# Designing a minibinder against SSU72

A phenylalanine sits in a loop of the target, its aromatic ring a short way along the chain from a proline and several glutamates. The protein is SSU72 from Bacillariophyta, a phosphatase that acts on the C-terminal domain of RNA polymerase II. Facing the loop is a helical minibinder of 63 residues. Every structure and binding outcome here is a computational prediction, and none comes from an assay.

The target sequence: MPPVTSHHSRNQPAHHSRHHHHHHHHLNSNPYLARLPRPSTPPGLPPPSSKRRESKLSFGVVCSSNINRSMEGHVVLGNAGLRVESYGTGTSVRLPGKSALEPRVFKFGTPYEEMYNSLAATPEDEAFFTHNGVLQLCRRGAAVKTAPQRWQDMSSDFIATHDVVIAFEERIYDAVVEDLQTREPTESFEPIHVICLDTKDNPHEAKLQGRVALELCWLLEAADDLVVEAPGIVESFQDERMTHTQIKVLYQLCYL

The starting binder: MTRREVAEALKRMLKDPVLNPETRAAIRSYLAEEDELDREGGRLDEELSKEETVEIARRFRRR

That phenylalanine is the target's Phe189. At the start, side chains from the binder's first and third helices gather around it, among them Met13 and Ala57. Binder residues Arg12, Lys15 and Arg58 form salt bridges with the target's Glu190, Asp225 and Glu184, respectively. Each candidate is compared with the parent, meaning the best design up to that point.

## The third helix and the chain ends

What happens when the binder's third helix takes the substitution Ala57Leu? The candidate comes out ahead in the prediction. Alanine touches only the target's Phe189, whereas leucine reaches Pro185 as well. A longer nonpolar side chain plausibly fills the space between these rings better than a methyl group can. Contacts also rearrange elsewhere: binder Met1, Val6 and Leu10 leave Phe189, while binder Arg12 gains a hydrogen bond to the backbone of target Ser188. Leu57 is carried forward.

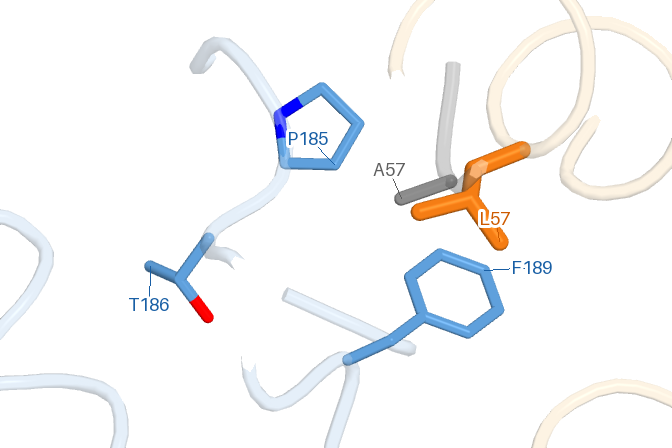
Ala57Leu beside target Pro185, Thr186 and Phe189, with the old side chain in gray, the new one in orange and the target's residues in blue. Here and below, any dashes link polar atoms that lie close in one sampled model; some don't hold up in repeat predictions, and the text doesn't count them.

How does Met1Lys/Arg61Lys fare, with a substitution near each end of the binder? It is predicted to bind more tightly. Position 1 rests against target Glu187 either way. At position 61, arginine donates hydrogen bonds to the backbone of target Gln181, Arg183 and Tyr255, and lysine exchanges the Gln181 bond for one to Leu180 while staying against Pro185 and Phe189. Its compact ammonium group may fit this cluster of carbonyl oxygens better than a broad guanidinium does, although the credit cannot be divided between the substitutions. Both lysines enter the parent.

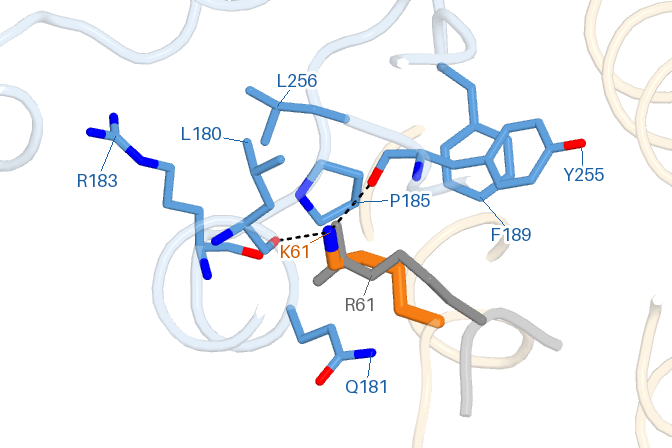
Arg61Lys among target Leu180, Gln181, Arg183, Pro185, Phe189 and Tyr255.

And what of Leu57Tyr, which puts an aromatic ring on the third helix? The modelled interaction gets stronger. Like leucine in the parent, tyrosine lies against target Pro185, Glu187 and Phe189, but it also forms a hydrogen bond to the backbone of Glu187. Loops often leave backbone groups available, so the likely advantage is a side chain that offers both a flat nonpolar face and a polar tip. Tyr57 stays.

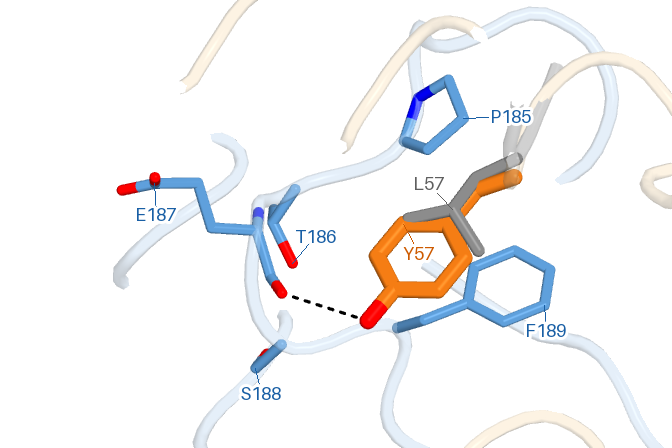
Leu57Tyr alongside the target loop from Pro185 to Phe189.

## The first helix and the loop that follows it

Where does Lys15Ile/Tyr57Asn, which alters the first and third helices, leave the design? Far behind in the prediction. The model cannot place this binder with confidence, so only the parent's contacts can guide us. Isoleucine lacks the charge that pairs binder Lys15 with target Asp225, and asparagine lacks the ring that Tyr57 lays against target Pro185 and Phe189. Either loss could matter, and neither substitution is kept.

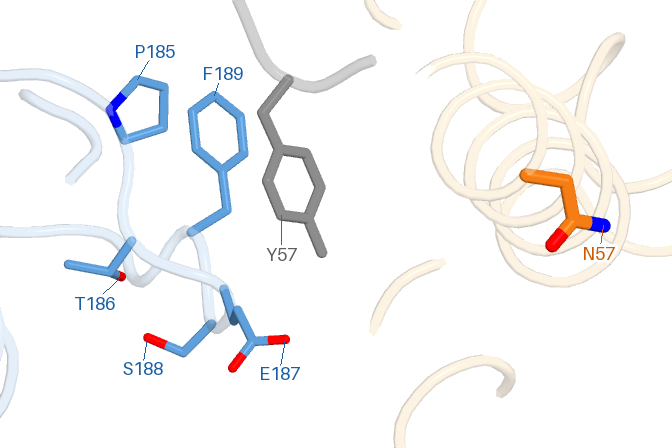
Tyr57Asn, with the candidate laid onto the parent's pose, beside target Pro185 through Phe189.

What follows from Lys1Glu/Pro17Leu, at the binder's amino terminus and in the loop after the first helix? By the model, this candidate is much less likely to bind, and no reliable arrangement of the complex emerges. In the parent, Lys1 lies beside target Glu187, and Pro17 meets target Val228 and Pro231. Glutamate could be repelled by the acidic target loop, while replacing proline could loosen the binder's own loop. These explanations cannot be separated here, and the parent stands.

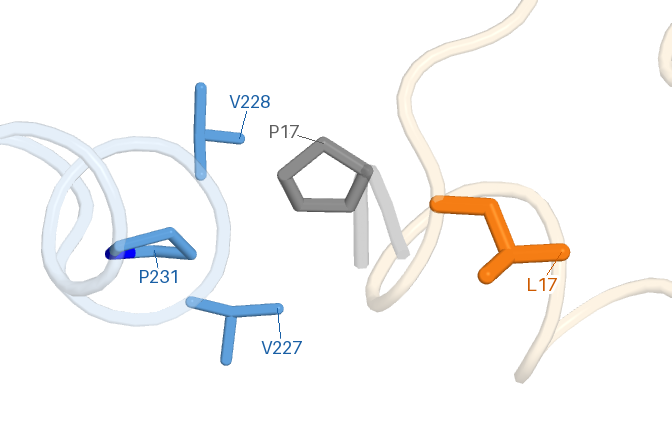
Pro17Leu, superimposed on the parent's pose, near target Val227, Val228 and Pro231.

How does the first helix respond to Arg12Lys/Met13Arg? The candidate is predicted to bind more weakly and is set aside. Binder Arg12 pairs with target Glu190, hydrogen-bonds to the Phe189 backbone and leans on Pro191, whereas lysine holds no lasting contact despite having the same charge. At position 13, arginine keeps methionine's contact with target Tyr255 but loses Phe189. Arginine's reach may matter at 12, and a nonpolar side chain at 13, though the pair does not tell us which counts for more.

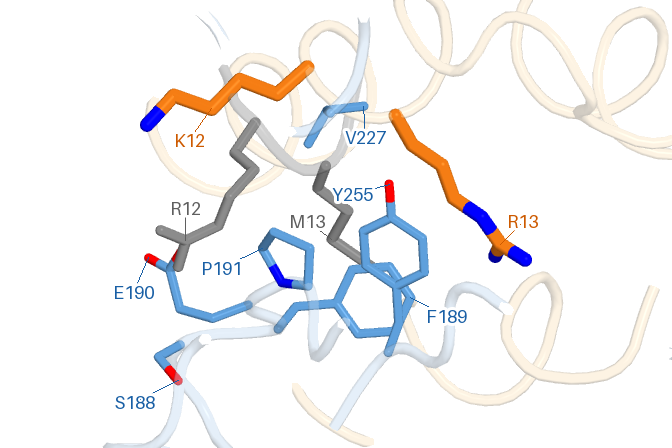
Arg12Lys/Met13Arg with target Phe189, Glu190, Pro191, Val227 and Tyr255.

What if charges are reversed on the first and second helices, with Arg12Glu/Asp38Arg? The modelled interaction gets weaker, so the parent is unchanged. Glutamate at 12 loses the arginine's contacts, as one might expect of an acid placed near target Glu190. Position 38 has no persistent contact with the target in either form. The hydrogen bond from binder Tyr57 to target Glu187 also disappears. Position 12 is the more natural suspect, but an indirect effect of Arg38 remains possible.

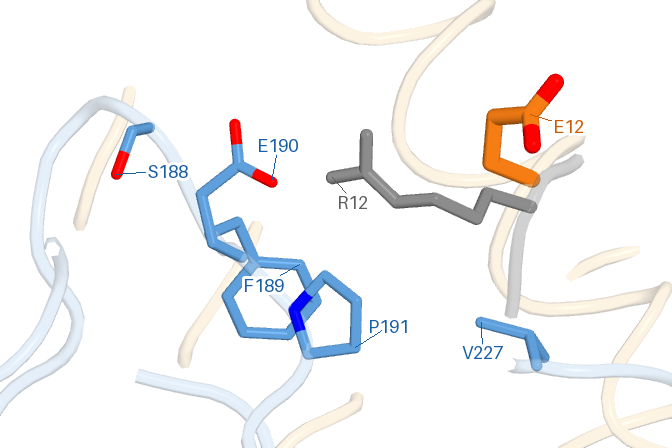
Arg12Glu beside target Ser188, Phe189, Glu190, Pro191 and Val227.

What does Lys15Phe do on its own, at the end of the first helix? It comes out behind in the prediction. Lysine forms a salt bridge with target Asp225 and lies along Val228, while phenylalanine only grazes Val227 and Val228. The binder also shifts: its Asp16 gains a hydrogen bond to target Tyr255, but its Arg12 loses hold of the target's Phe189 backbone and Pro191. The ring apparently buries too little surface to repay these losses. Lys15 remains.

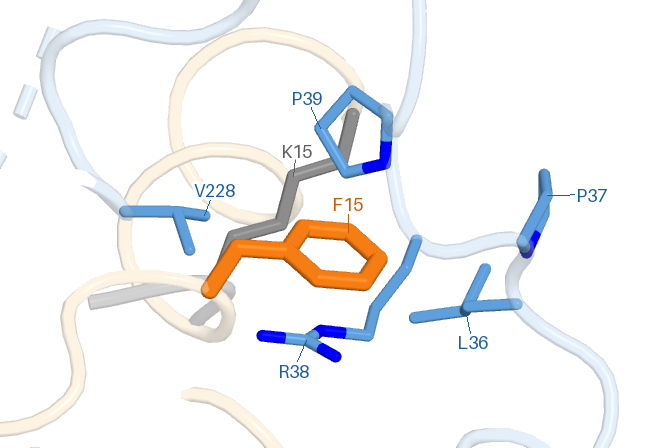
Lys15Phe, with the parent laid onto the new pose, near target Leu36, Pro37, Arg38, Pro39 and Val228.

## Along the borders of the site

How does Val54Trp, in the third helix, compare with the parent? The model makes it less likely to bind, and it is dropped. Both valine and tryptophan contact target Pro185, so the much larger side chain finds no new partner. Elsewhere, binder Ala9 replaces Leu10 against target Phe189, and binder Lys61 trades target Gln181 for Leu256. The bulk may disturb the fit, but the contacts do not clearly explain the result.

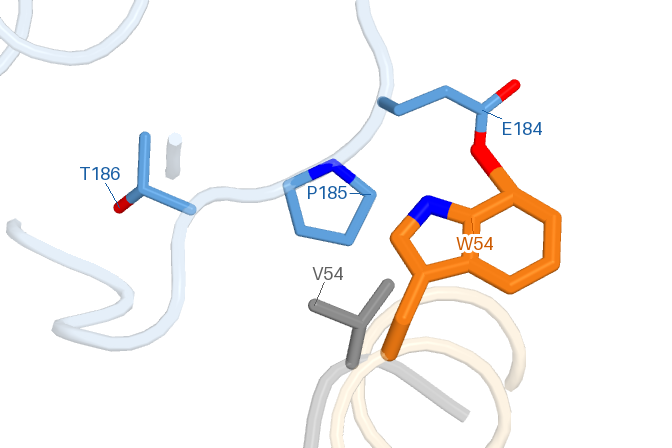
Val54Trp next to target Glu184, Pro185 and Thr186.

What comes of Arg63Ala, at the binder's carboxyl terminus? Predicted binding is about the same. Arginine touches target Gln181 and hydrogen-bonds to it, and alanine does neither. A bond made by a mobile chain end may be worth little, since water competes for it and holding the side chain still has a cost. The parent keeps Arg63.

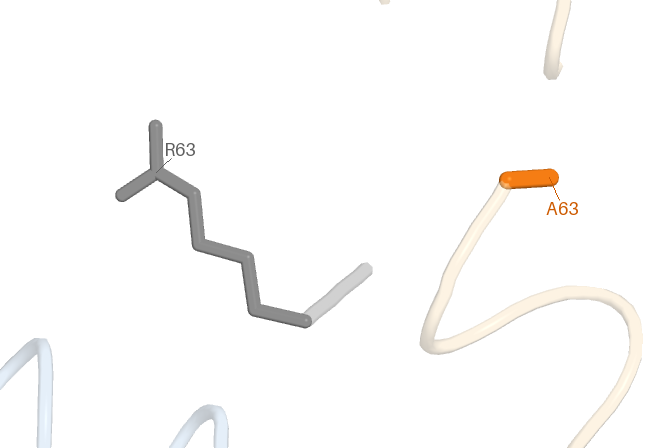
Arg63Ala, with the parent laid onto the new pose and no target residue near enough to be drawn.

And Asp16Glu/Val18Gln, both in the loop after the first helix? This candidate is predicted to bind more tightly. Glutamate preserves aspartate's contact with target Leu253 and adds a hydrogen bond to Tyr255 that the parent lacks. Glutamine reaches target Pro231, where the parent's valine has no consistent partner. Both side chains are longer than those they replace, which may help the loop span the gap, though either could account for the gain. The pair is carried forward.

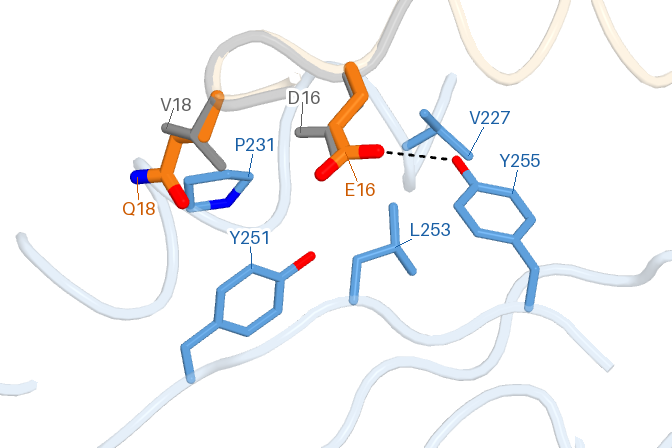
Asp16Glu/Val18Gln with target Val227, Pro231, Tyr251, Leu253 and Tyr255.

## Around the target's Pro185 and Phe189

What is the effect of Tyr57Arg/Lys61Arg, in the third helix and just beyond it? The candidate falls far behind in the prediction and is discarded. It has no trustworthy modelled position on the target. The substitutions remove the tyrosine ring from target Pro185 and Phe189 and reshape the group that bonds to the backbone of target Leu180, Arg183 and Tyr255. The starting binder does dock with Arg61, so that residue is not simply forbidden, and the loss may reflect Arg57 or the combination.

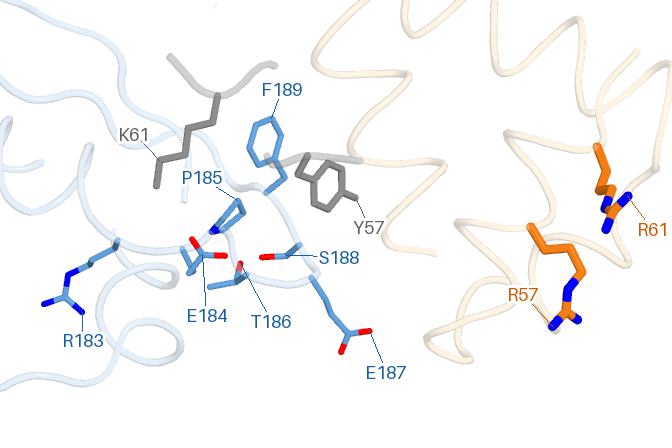
Tyr57Arg/Lys61Arg, laid onto the parent's pose, along target Arg183 through Phe189.

Which way does Arg12Gln/Tyr57Phe move the design? The modelled interaction weakens, and the parent is retained. Phenylalanine still lies against target Pro185, Glu187 and Phe189, but without a hydroxyl it cannot bond to the Glu187 backbone. Glutamine at 12 merely brushes target Val227, giving up the Glu190 salt bridge and the bonds to the Ser188 and Phe189 backbone. Lost polar contacts are a reasonable explanation, with each position's share unknown.

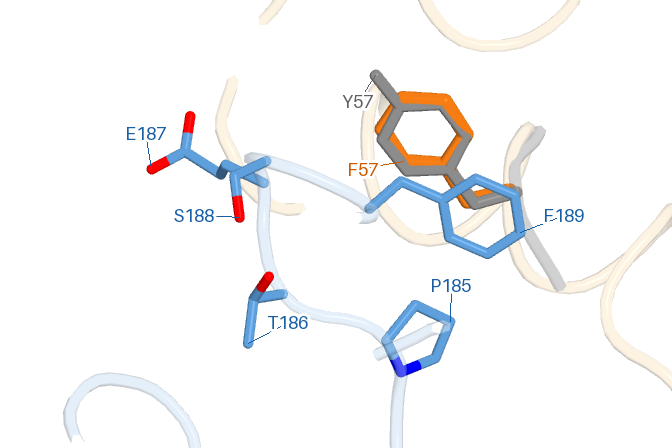
Tyr57Phe beside target Pro185, Thr186, Glu187, Ser188 and Phe189.

What about Glu16Lys/Lys61Arg, in separate loops of the binder? By the model, binding becomes far less likely, and the complex is too uncertain for its contacts to be read. In the parent, Glu16 touches target Leu253 and hydrogen-bonds to Tyr255. Lysine reverses that charge, and its ammonium group cannot accept a hydrogen bond. Arginine at 61 may also suit the target's backbone oxygens less well. Neither substitution is adopted.

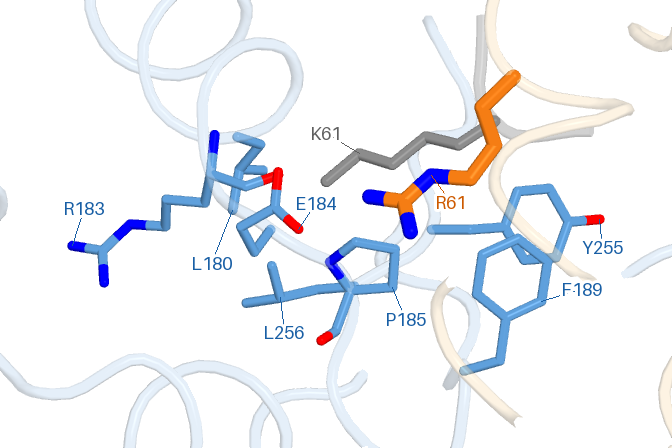
Lys61Arg, superimposed on the parent's pose, among target Leu180, Arg183, Pro185, Phe189 and Tyr255.

How does Val54Met/Lys61Ile turn out? It is predicted to bind much more weakly and goes no further. Methionine makes only glancing contact with target Pro185, where valine sits steadily. Isoleucine at 61 retains the nonpolar contacts with target Pro185 and Phe189 but cannot supply lysine's hydrogen bonds to the backbone. This suggests that nonpolar contact alone is insufficient at 61, although the substitution at 54 may contribute too.

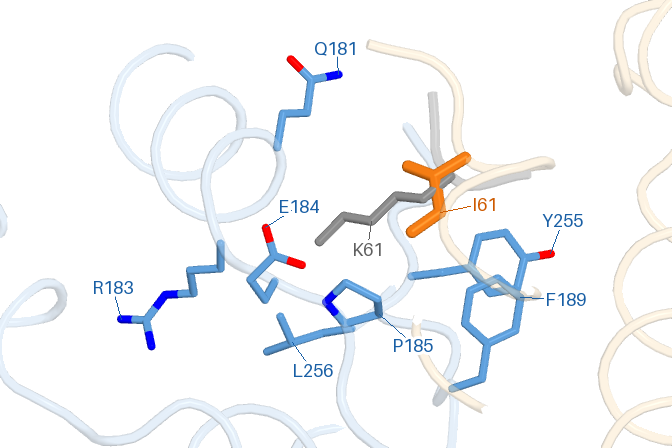
Lys61Ile with target Gln181, Arg183, Pro185, Phe189 and Tyr255.

What results when the third helix carries Lys50Gly/Tyr57Met? The modelled interaction gets far weaker, leaving the parent in place. Glycine keeps only a trace of lysine's contact with target Glu187. Methionine reaches target Pro185 and Phe189 but neither touches Glu187 nor bonds to its backbone. Both substitutions thus withdraw from the same glutamate, and a new contact with it from binder Thr53 apparently does not compensate. Glycine may destabilize the helix as well.

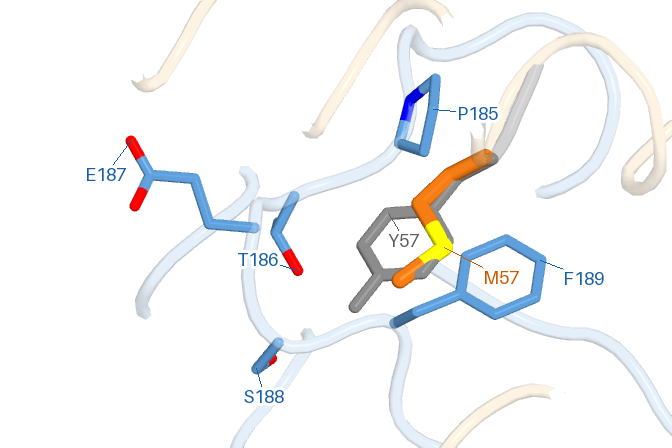
Tyr57Met against the target loop from Pro185 to Phe189.

Where does the single substitution Val54Gly land? Far behind in the prediction, with no dependable placement of the binder. Glycine has no side chain to take over valine's contact with target Pro185, and its flexibility could weaken the helix that presents binder Tyr57 and Arg58. Since tryptophan also loses ground here, a moderately sized nonpolar residue seems to fit best. Val54 is kept.

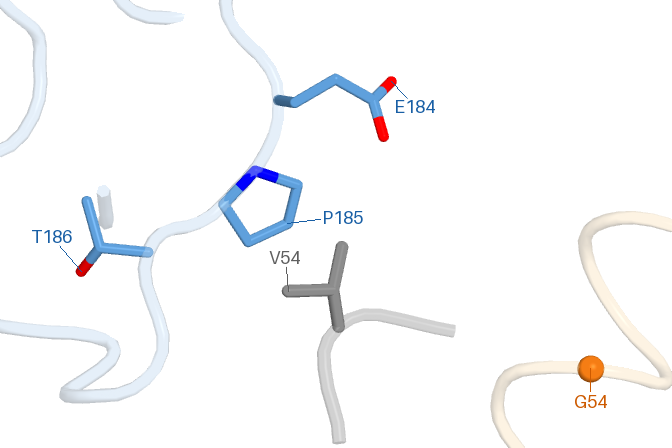
Val54Gly, laid onto the parent's pose, near target Glu184, Pro185 and Thr186.

What does the model make of Thr53Lys/Lys61Val, in the third helix and the tail after it? It finds this candidate much less likely to bind. Position 53 only skims target Glu187 with either residue. Valine at 61 touches target Phe189 and Tyr255, but lysine's hydrogen bonds are gone. The binder shifts, and its Arg12 loses the target's Phe189 backbone and Pro191. Lys61 may therefore help to position the whole binder, though no candidate changes it alone. Both substitutions are left behind.

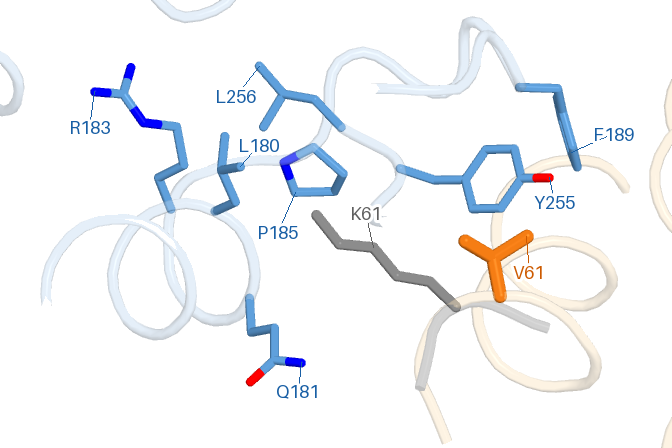
Lys61Val among target Leu180, Gln181, Arg183, Pro185, Phe189 and Tyr255.

## The whole interface

The best design overall is the candidate that introduces Asp16Glu/Val18Gln. It differs from the start by Met1Lys/Asp16Glu/Val18Gln/Ala57Tyr/Arg61Lys and comes out far ahead of it in the prediction, with a confidently modelled interface.

Its sequence: KTRREVAEALKRMLKEPQLNPETRAAIRSYLAEEDELDREGGRLDEELSKEETVEIYRRFKRR

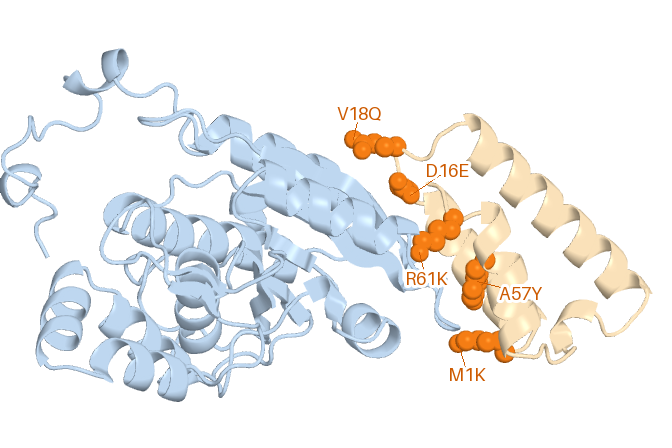
The whole final complex, with the target in pale blue, the binder in pale orange and the side chains that differ from the start as orange spheres.

So what does this target want from a binder? At the target's Pro185 and Phe189, the predictions favor nonpolar contact combined with hydrogen bonds to nearby backbone. On the binder, that means tyrosine at 57, lysine at 61 and a compact nonpolar residue such as valine at 54. Single substitutions support the choices at 54 and 57, while the case for 61 rests on paired ones.

On the binder's first helix, the predictions favor arginine at 12 for target Glu190 and the neighboring backbone, methionine at 13 for target Phe189 and Tyr255, and lysine at 15 for target Asp225. In the following loop they favor Glu16, Pro17 and Gln18, which together meet target Val228, Pro231, Leu253 and Tyr255. Of these binder positions, only 15 is tested alone.

The predictions weigh against glycine or great bulk at 54, against giving up the first helix's salt bridges, and against replacing the hydrogen-bonding side chains at 57 and 61 with purely nonpolar ones.